# Substitutions in a nanobody against a Planctopirus peptidase A2 domain-containing protein

The target was a peptidase A2 domain-containing protein from Planctopirus.

Target sequence: MKGYINDRLEPVLPVYLLGNDDRSLRVEAIIDTGCTTYLVLDHGVIQELGLSPIGTGQYLTADGSLAIGDIFQVDVVTEFGRATVEAYGGGTTTLIGMALLAGFSLRMNIFAGGEVVLEALEDI

Starting nanobody, numbered sequentially along the chain: QVQLQESGGGLVQPGGSLRLSCAASGLTFSIYSFGWFRQAPGKEREFVAMIERVGGSTDYADSVKGRFTISRDNGKNTVYLQMDSLKPEDTAVYYCAAEWGWSRSASTTFSGDSWGQGTQVTVSS

Folding the sequences together gives this model.
């Protein structure tokens, strides 16, 4: 999988998300290595995909505080196929967490327009 | 193209054991989560067991806990289901399935496109 470093020095990975009623959205998601969940969905993405909560849960925010939020089921589509994952709702930015990237190496050239590369690790 | 091939099914007496295998190809095995599902005649396909891609976390249907063990061998691109203390109620076609980001909380709602053809397990006296 390939992405890029944006002008704010954030690692962007474009992904396709599938929601309800055959809705789909290409999202410029930010990789957040401090996030250990699968996904955090911004409210606009939740609304566009027509997602309904499947429950509530707790997660740690970047400042170490405990947040309570709605949980959604969403499909992520990449070159590796479809994955059904839990996502927390919140914020103004869709974040990719470490749980989604488990089993990949992450390499970044950290400058605006730099390459972001995720390669599957075969021997783990 | 992802391909999954189940094997190891057969006829066994109650209390017996079988080991199912799922050989995977056309994928980078290490980044996929795998599940076993089963379907008895006239019933819906039901979840049996799953194993996550990293850390090897497992989950089981209550009906098989303590009797079935899922495992994976990344060196052989193969997933196993060890089935012990088999009961007539375990009689079904067993399917292997793969998804690259499968979360435990979504294990009952599998949406991936990668399924095997199935292997028959028959438990009868």
């Amino acid at each position: 999988m390939k992405g890029y470093i944006n002008d704010r020095l954030e690692p962007v990975l474009p992904v396709y998300l599938l929601g309800n009623d055959d809705r789909s959205l290409r999202v410029e998601a930010i990789i957040d290595t401090g996030c250990t969940t699968y996904l955090v969905l911004d409210h606009g993405v939740i609304q566009e995909l027509g997602l309904s909560p499947i429950g509530t849960g707790q997660y740690l925010t970047a400042d170490g505080s405990l947040a309570i939020g709605d949980i959604f089921q969403v499909d992520v589509v990449t070159e590796f196929g479809r994955a059904t994952v839990e996502a927390y709702g919140g914020g103004t930015t869709t974040l990719i967490g470490m749980a989604l990237l488990a089993g990949f190496s992450l390499r970044m050239n950290i400058f605006a327009g730099g390459e972001v590369v995720l390669e599957a690790l075969e021997d783990i | 193209q992802v391909q999954l091939q189940e094997s190891g099914g057969g006829l066994v007496q109650p209390g017996g054991s079988l080991r199912l295998s799922c050989a995977a190809s056309g994928l980078t095995f290490s980044i996929y989560s795998f599940g076993w599902f089963r379907q008895a005649p006239g019933k819906e396909r039901e979840f049996v067991a799953m194993i996550e891609r990293v850390g090897g976390s497992t989950d089981y249907a209550d009906s098989v806990k303590g009797r079935f063990t899922i495992s994976r061998d990344n060196g052989k691109n193969t997933v196993y289901l060890q089935m012990d203390s088999l009961k007539p109620e375990d009689t079904a076609v067993y399917y292997c399935a793969a998804e690259w980001g499968w979360s435990r909380s979504a294990s009952t709602t599998f949406s991936g496109d990668s399924w095997g053809q199935g292997t028959q397990v028959t438990v009868s006296s």

All structures and effects here were computed, not measured, with each effect judged by comparing predicted interfaces.

Mutant 1 changed the binder's Thr28 to Ile in CDR1 and Arg53 to Trp in CDR2. Thr28 had rested against target Ala120 and Glu122, while Arg53 had hydrogen-bonded to the backbone of target Ala99, Leu100 and Ala102. The calculation strongly disfavored the pair, so the starting design remained the current lead. No reliable binding pose emerged. A long, flexible donor can reach several backbone carbonyls, which a rigid indole probably could not, although Ile28 may also have contributed.

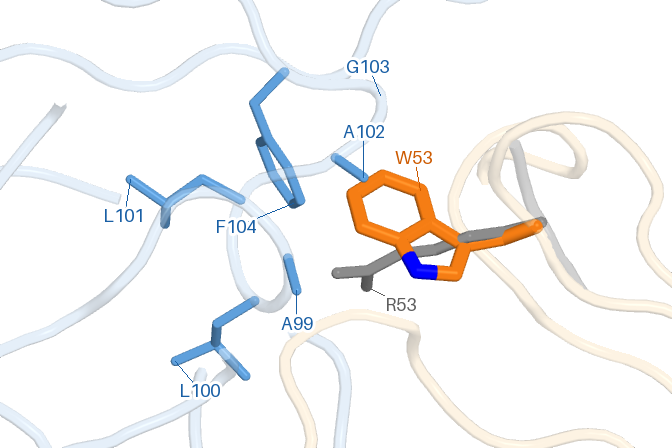
Arg53 to Trp, overlaid on the earlier pose near target Ala99, Leu100 and Ala102, with the old side chain gray, the new one orange and target residues blue. Dashes in these pictures mark polar contacts in a single prediction; the text follows the consensus of the predictions, so the two can differ.

Mutant 2 carried Glu99 to Asn and Gly101 to Trp, both in CDR3. Glu99 had lain along target Arg82, Ala83 and Thr84, hydrogen-bonding to the last two, and Gly101 had grazed target Tyr38 and Ala83 through Val85. Predicted affinity fell steeply. The model could not place this nanobody with confidence. Asn is shorter than Glu and uncharged, and Trp may have needed room that was not available beside the target strand.

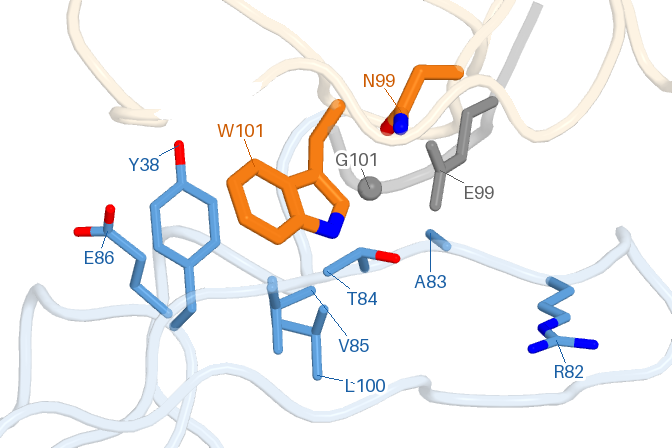
Gly101 to Trp and Glu99 to Asn, with target Tyr38 and Arg82 through Glu86.

Mutant 3 combined Arg53 to Lys with Ser105 to Val in CDR3. Arg53 had bonded to the target backbone around Leu100, and Ser105 to target Glu86. Predicted affinity rose, and this mutant became the current lead. Lys53 kept the backbone bonds to target Leu100 and Ala102, suggesting that an amine could do the essential job. Val105 lay against Glu86 without a hydrogen bond, while binder Ser103 gained one to that residue's backbone. Which substitution brought the gain was unclear.

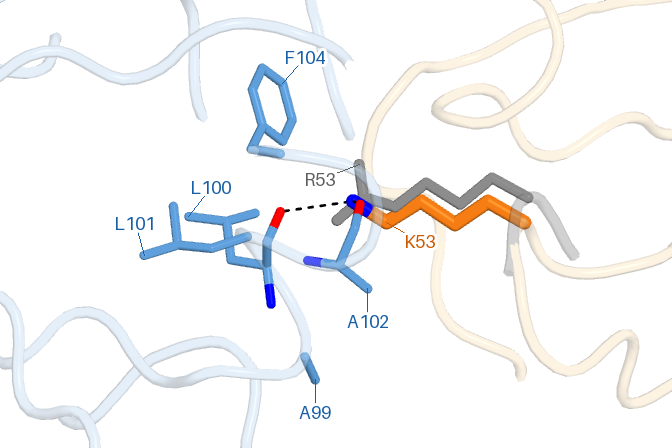
Arg53 to Lys, with target Ala99 through Ala102 and Phe104.

Mutant 4 introduced Thr28 to Asp and Ser103 to Glu. Thr28 had sat by target Ala120 and Glu122. Ser103, in CDR3, had nestled against target Tyr38 and Val85, pairing backbone to backbone with Thr84 and bonding to the Glu86 backbone. This combination was heavily disfavored by the calculation, which found no dependable pose. Each new carboxylate would have been near a target glutamate, so charge repulsion was a plausible cause, as was crowding at position 103.

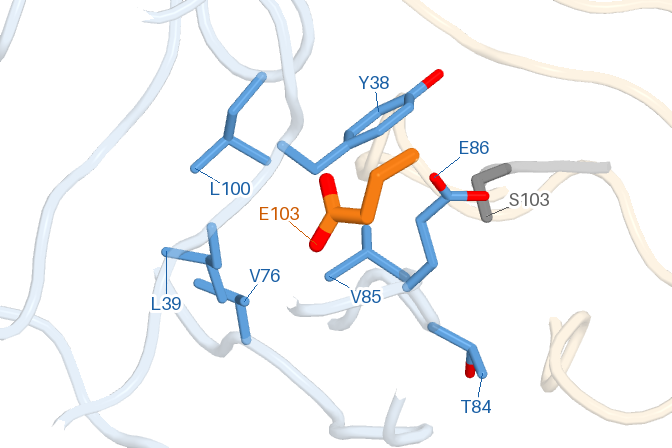
Ser103 to Glu, overlaid on the earlier pose near target Tyr38, Thr84, Val85 and Glu86.

Mutant 5 made three CDR3 substitutions: Ala106 to Leu, Ser111 to Ala and Asp113 to Leu. In the current lead, Ala106 touched target Thr84, Ser111 only brushed target Arg82 and Thr84, and Asp113 lay against Arg82. Predicted affinity fell, and the lead was kept. Leu106 additionally reached target Gln73 and Ala111 made a backbone bond to Arg82, but Leu113 held no stable contact. Removing an acid beside the arginine may have outweighed those additions.

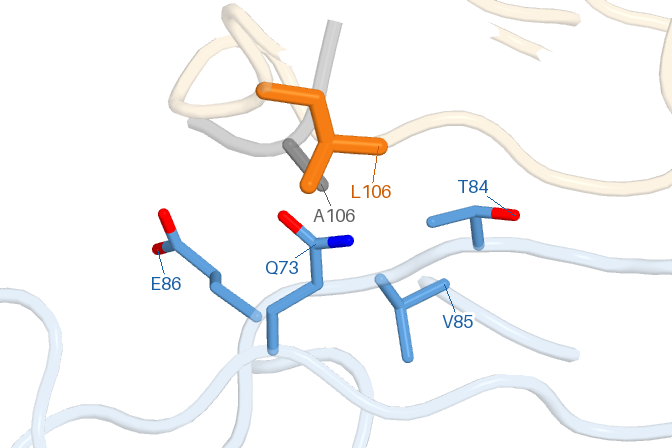
Ala106 to Leu, with target Gln73, Thr84, Val85 and Glu86.

Mutant 6 spanned all three loops with Tyr32 to His, Val54 to Ile and Ser111 to Trp. Tyr32 had hydrogen-bonded to the backbone of target Phe80, whereas Val54 had only skimmed target Gly103, and Ser111 target Arg82 and Thr84. A large fall in predicted affinity followed, with no trustworthy pose. His was perhaps too short to replace the tyrosine's bond, though the bulk of Trp111 or Ile54 could also have interfered.

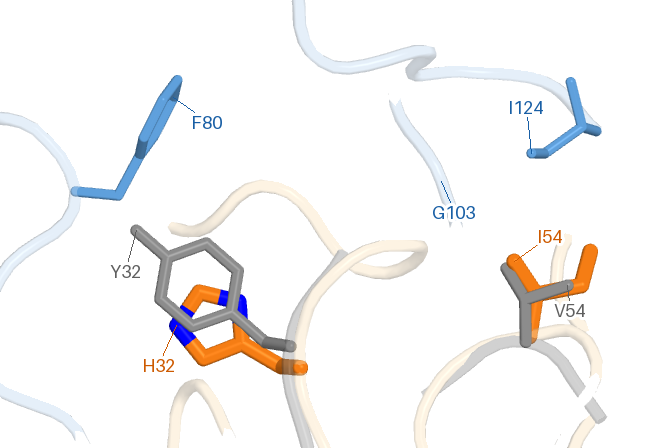
Val54 to Ile and Tyr32 to His, with target Phe80, Gly103 and Ile124.

Mutant 7 paired Thr109 to Arg with Ser111 to Lys in CDR3. Thr109 had hydrogen-bonded to target Gln73, and Ser111 had been at the fringe of target Arg82 and Thr84. The calculation favored this mutant, making it the current lead. Arg109 leaned on Gln73, and Lys111 made only glancing contact with Arg82. These sparse contacts did not explain the improvement, although added positive charge may have suited a target rich in acidic residues.

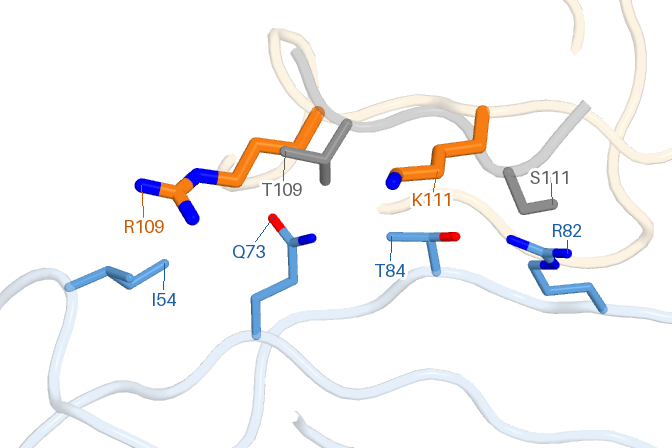
Thr109 to Arg and Ser111 to Lys, with target Ile54, Gln73, Arg82 and Thr84.

Mutant 8 changed Gly101 to Phe and Asp113 to Ala. In the current lead, Gly101 paired with the backbone of target Thr84, and Asp113 formed a salt bridge and a backbone hydrogen bond with target Arg82. Predicted affinity dropped sharply, and the binding pose became uncertain. As in mutant 2, an aromatic ring at 101 may have pushed the loop off the target strand. Ala113 also lacked the charge needed for the salt bridge.

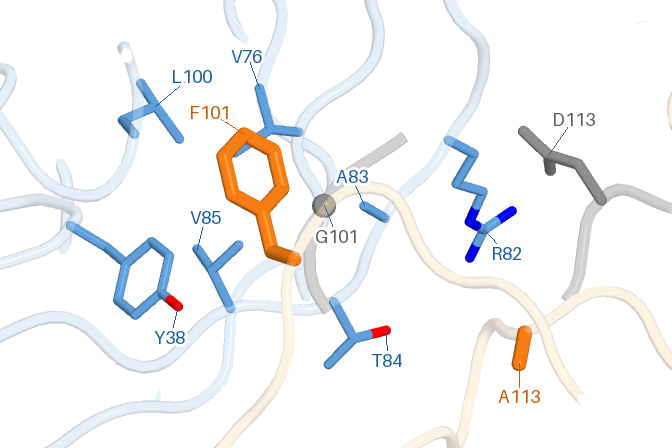
Gly101 to Phe and Asp113 to Ala, with target Tyr38, Arg82 through Val85, and Leu100.

Mutant 9 brought together Gly101 to Ala, Val105 to Gly and Asp113 to Glu. Gly101 had paired with target Thr84, Val105 had rested on target Glu86, and Asp113 had made the salt bridge to target Arg82. The calculation strongly favored the trio, which was carried forward in the current lead. Ala101 lightly touched target Tyr38, Ala83 through Val85, and Leu100. Gly105 made a backbone bond to target Gln73, and Glu113 stayed against Arg82 without the salt bridge. Binder Glu52 also gained contact with Tyr38. A small methyl at 101 and a flexible glycine at 105 may have let CDR3 settle better, but no substitution was tested alone.

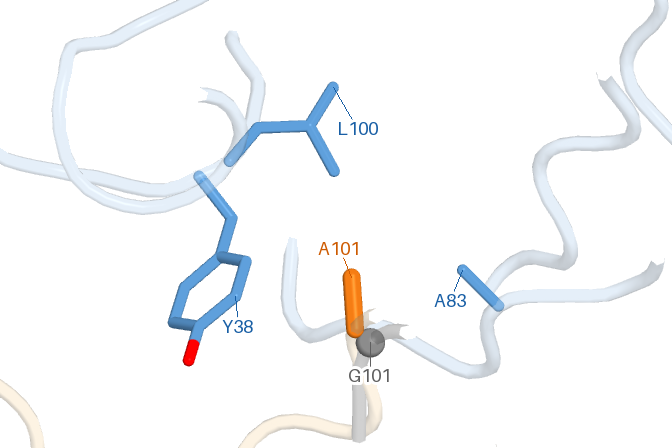
Gly101 to Ala, with target Tyr38, Ala83 and Leu100.

Mutant 10 carried Ser103 to Leu and Gly105 to Ala. Ser103 had fitted against target Tyr38 and Val85 while bonding to the backbone of Thr84 and Glu86, and Gly105 had bonded to target Gln73. Predicted affinity fell a long way, and no convincing pose was found. Earlier leads had accommodated Ser and Val at 105, so suspicion fell more on Leu103. Together with mutant 4, this suggested a site that suits a small side chain.

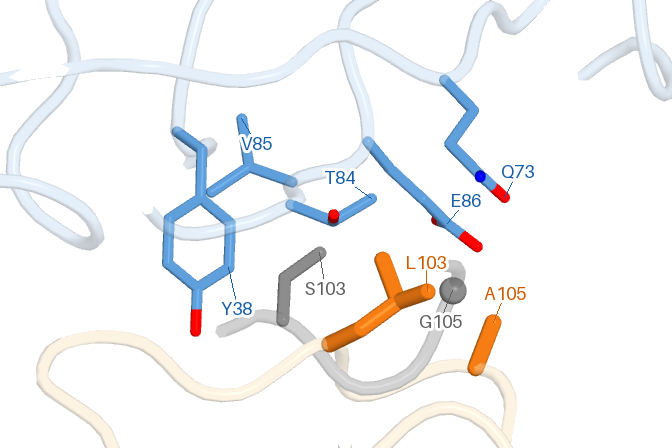
Ser103 to Leu and Gly105 to Ala, with target Tyr38, Gln73 and Thr84 through Glu86.

Mutant 11 combined Tyr32 to Phe with Glu99 to Leu. Tyr32 had bonded to the backbone of target Phe80. Glu99, in the current lead, formed a salt bridge with target Arg82 and bonded to both the backbone and side chain of target Thr84. The pair was strongly disfavored by the calculation. Phe32 scarcely reached Phe80, and Leu99 merely lay against Thr84. New target contacts from binder Trp100 and Phe110 apparently could not make up for the missing hydroxyl and carboxylate.

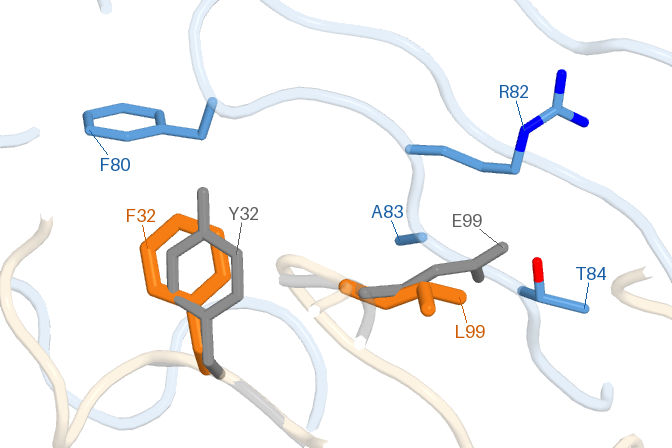
Glu99 to Leu and Tyr32 to Phe, with target Phe80, Arg82, Ala83 and Thr84.

Mutant 12 introduced Ala106 to Thr and Lys111 to Asn. Ala106 had been tucked against target Gln73, Thr84 and Val85, while Lys111 had grazed target Arg82. Predicted affinity fell markedly. Both new residues hydrogen-bonded to Thr84, but binder Glu99 lost its bond to that side chain. Binder Thr108 and Arg109 also lost bonds, to target Gln73 and Leu18 respectively. The new contacts may have come at the cost of shifting the loop, so they were a poor guide to the whole interface.

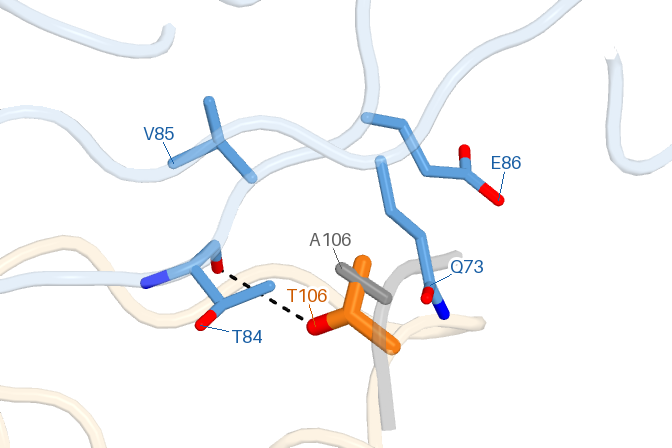
Ala106 to Thr, with target Gln73, Thr84, Val85 and Glu86.

Mutant 13 made two CDR1 substitutions, Ile31 to Leu and Tyr32 to Phe. Ile31 had filled a nonpolar patch formed by target Phe80, Gly103, Phe104 and Ala120, and Tyr32 had bonded to the Phe80 backbone. Although both changes were chemically conservative, the calculation disfavored them by a wide margin. Leu31 lost Phe80, and Phe32 hardly touched it. Binder Thr28 and Ser30 also lost their bonds to target Glu122 and Leu121. The branching of Ile, the hydroxyl of Tyr, or both probably held this loop in place.

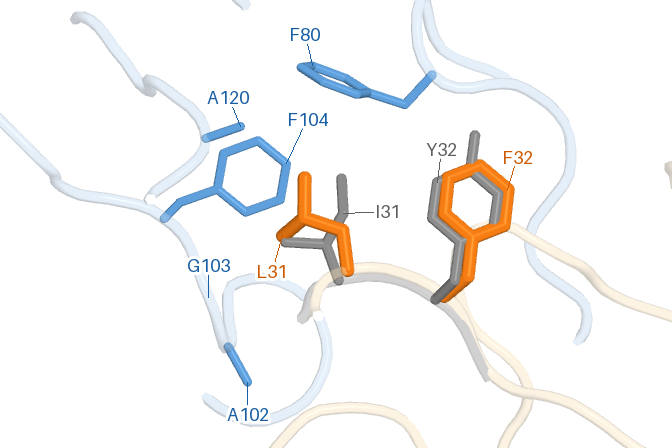
Ile31 to Leu and Tyr32 to Phe, with target Phe80, Gly103, Phe104 and Ala120.

Mutant 14 changed Glu99 to Tyr and Arg109 to Asn. Glu99 had engaged target Arg82 and Thr84. Arg109 was far more connected in the current lead than when introduced: it lay across target Gln73, Val74 and Thr84, formed a salt bridge with Asp75, and hydrogen-bonded to Gln73, Asn20 and the backbone of Leu18 and Gly19. The fall in predicted affinity was large. Tyr99 kept only a contact with Arg82, and Asn109 just brushed Gln73. Losing two charged anchors was the likely reason.

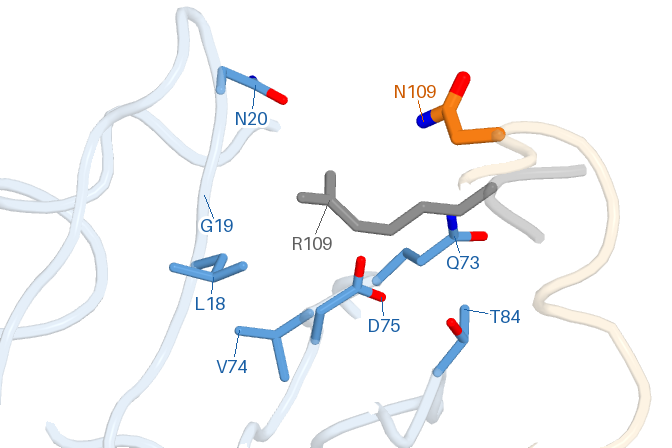
Arg109 to Asn, with target Leu18 through Asn20, Gln73 through Asp75, and Thr84.

Mutant 15 paired Gly105 to Met with Arg109 to Lys. Gly105 had bonded to target Gln73, and Arg109 had linked target Asp75 with Leu18 through Asn20. The calculation strongly disfavored this mutant. Met105 reached target Ile71 and Glu86, bonding to the latter through its backbone, but Lys109 retained only a faint contact with Gln73. Positive charge alone seemed insufficient, perhaps because arginine's guanidinium can donate hydrogen bonds across a wider area. Met105 might also have displaced the loop.

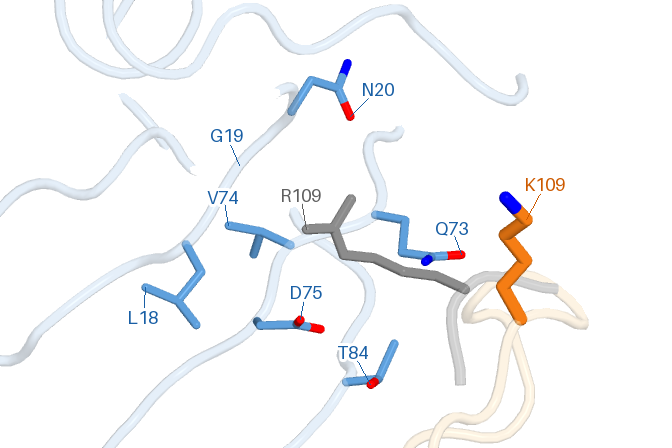
Arg109 to Lys, with target Leu18 through Asn20, Gln73 through Asp75, and Thr84.

Mutant 16 carried Ile31 to Asp and Arg109 to Tyr. Ile31 had occupied the patch by target Phe80 and Phe104, and Arg109 the polar site around target Asp75. Predicted affinity fell steeply, with no credible pose to inspect. Either substitution could have been responsible, since Asp brought charge to a nonpolar surface and Tyr could not form the salt bridge.

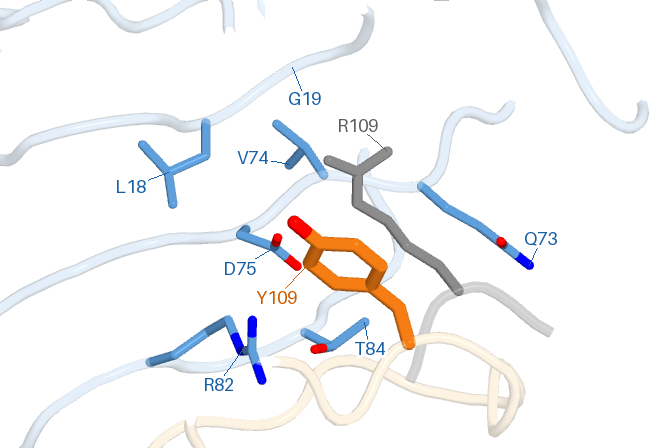
Arg109 to Tyr, overlaid on the earlier pose near target Leu18, Gly19, Gln73 and Asp75.

Mutant 17 combined Trp100 to Tyr with Arg109 to Asp. Trp100, in CDR3, had nestled among target Thr78, Phe80 through Ala83, Leu100 and Phe104, bonding to the Gly81 backbone. Arg109 had paired with target Asp75. The mutant was heavily disfavored by the calculation and could not be placed reliably. Tyr probably filled the indole's site less well, while Asp109 would have faced a like charge.

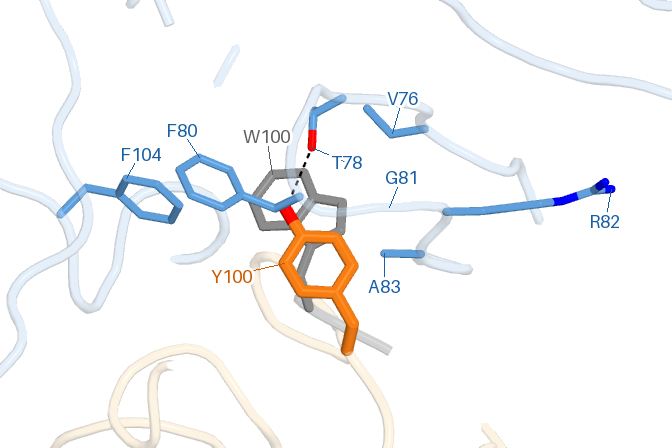
Trp100 to Tyr, with target Val76, Thr78, Phe80 through Ala83, and Phe104.

The best design overall was mutant 9, with a confidently modelled interface and a predicted affinity far above that of the start. It carried Arg53 to Lys, Gly101 to Ala, Ser105 to Gly (by way of Val), Thr109 to Arg, Ser111 to Lys and Asp113 to Glu.

Final sequence: QVQLQESGGGLVQPGGSLRLSCAASGLTFSIYSFGWFRQAPGKEREFVAMIEKVGGSTDYADSVKGRFTISRDNGKNTVYLQMDSLKPEDTAVYYCAAEWAWSRGASTRFKGESWGQGTQVTVSS

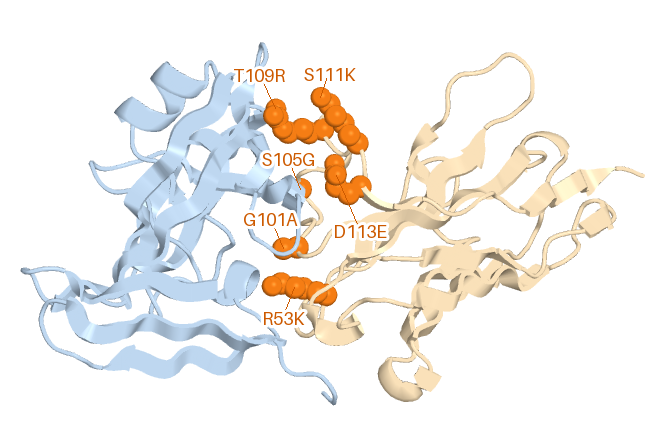
The whole final complex, with the target pale blue, the binder pale orange and side chains that differ from the start as orange spheres.

Because substitutions always came in groups, the preference at each position remained an inference. On the target's nonpolar surface around Phe80 and Phe104, the predictions favored binder Trp100 and Ile31, with the Tyr32 hydroxyl reaching the Phe80 backbone. They favored a flexible, positive donor at binder position 53 for the backbone near target Leu100. Along the target strand from Arg82 to Glu86, they favored Glu99, an acid at 113, and small residues at 101, 103 and 106. The best design also used Gly105 to bond to target Gln73, and Arg109 to link target Asp75 with Leu18 through Asn20. The predictions argued against aromatic bulk at binder position 101, larger side chains at 103 or 106, added acids facing nonpolar or acidic target surfaces, and even conservative swaps that gave up an established network of hydrogen bonds.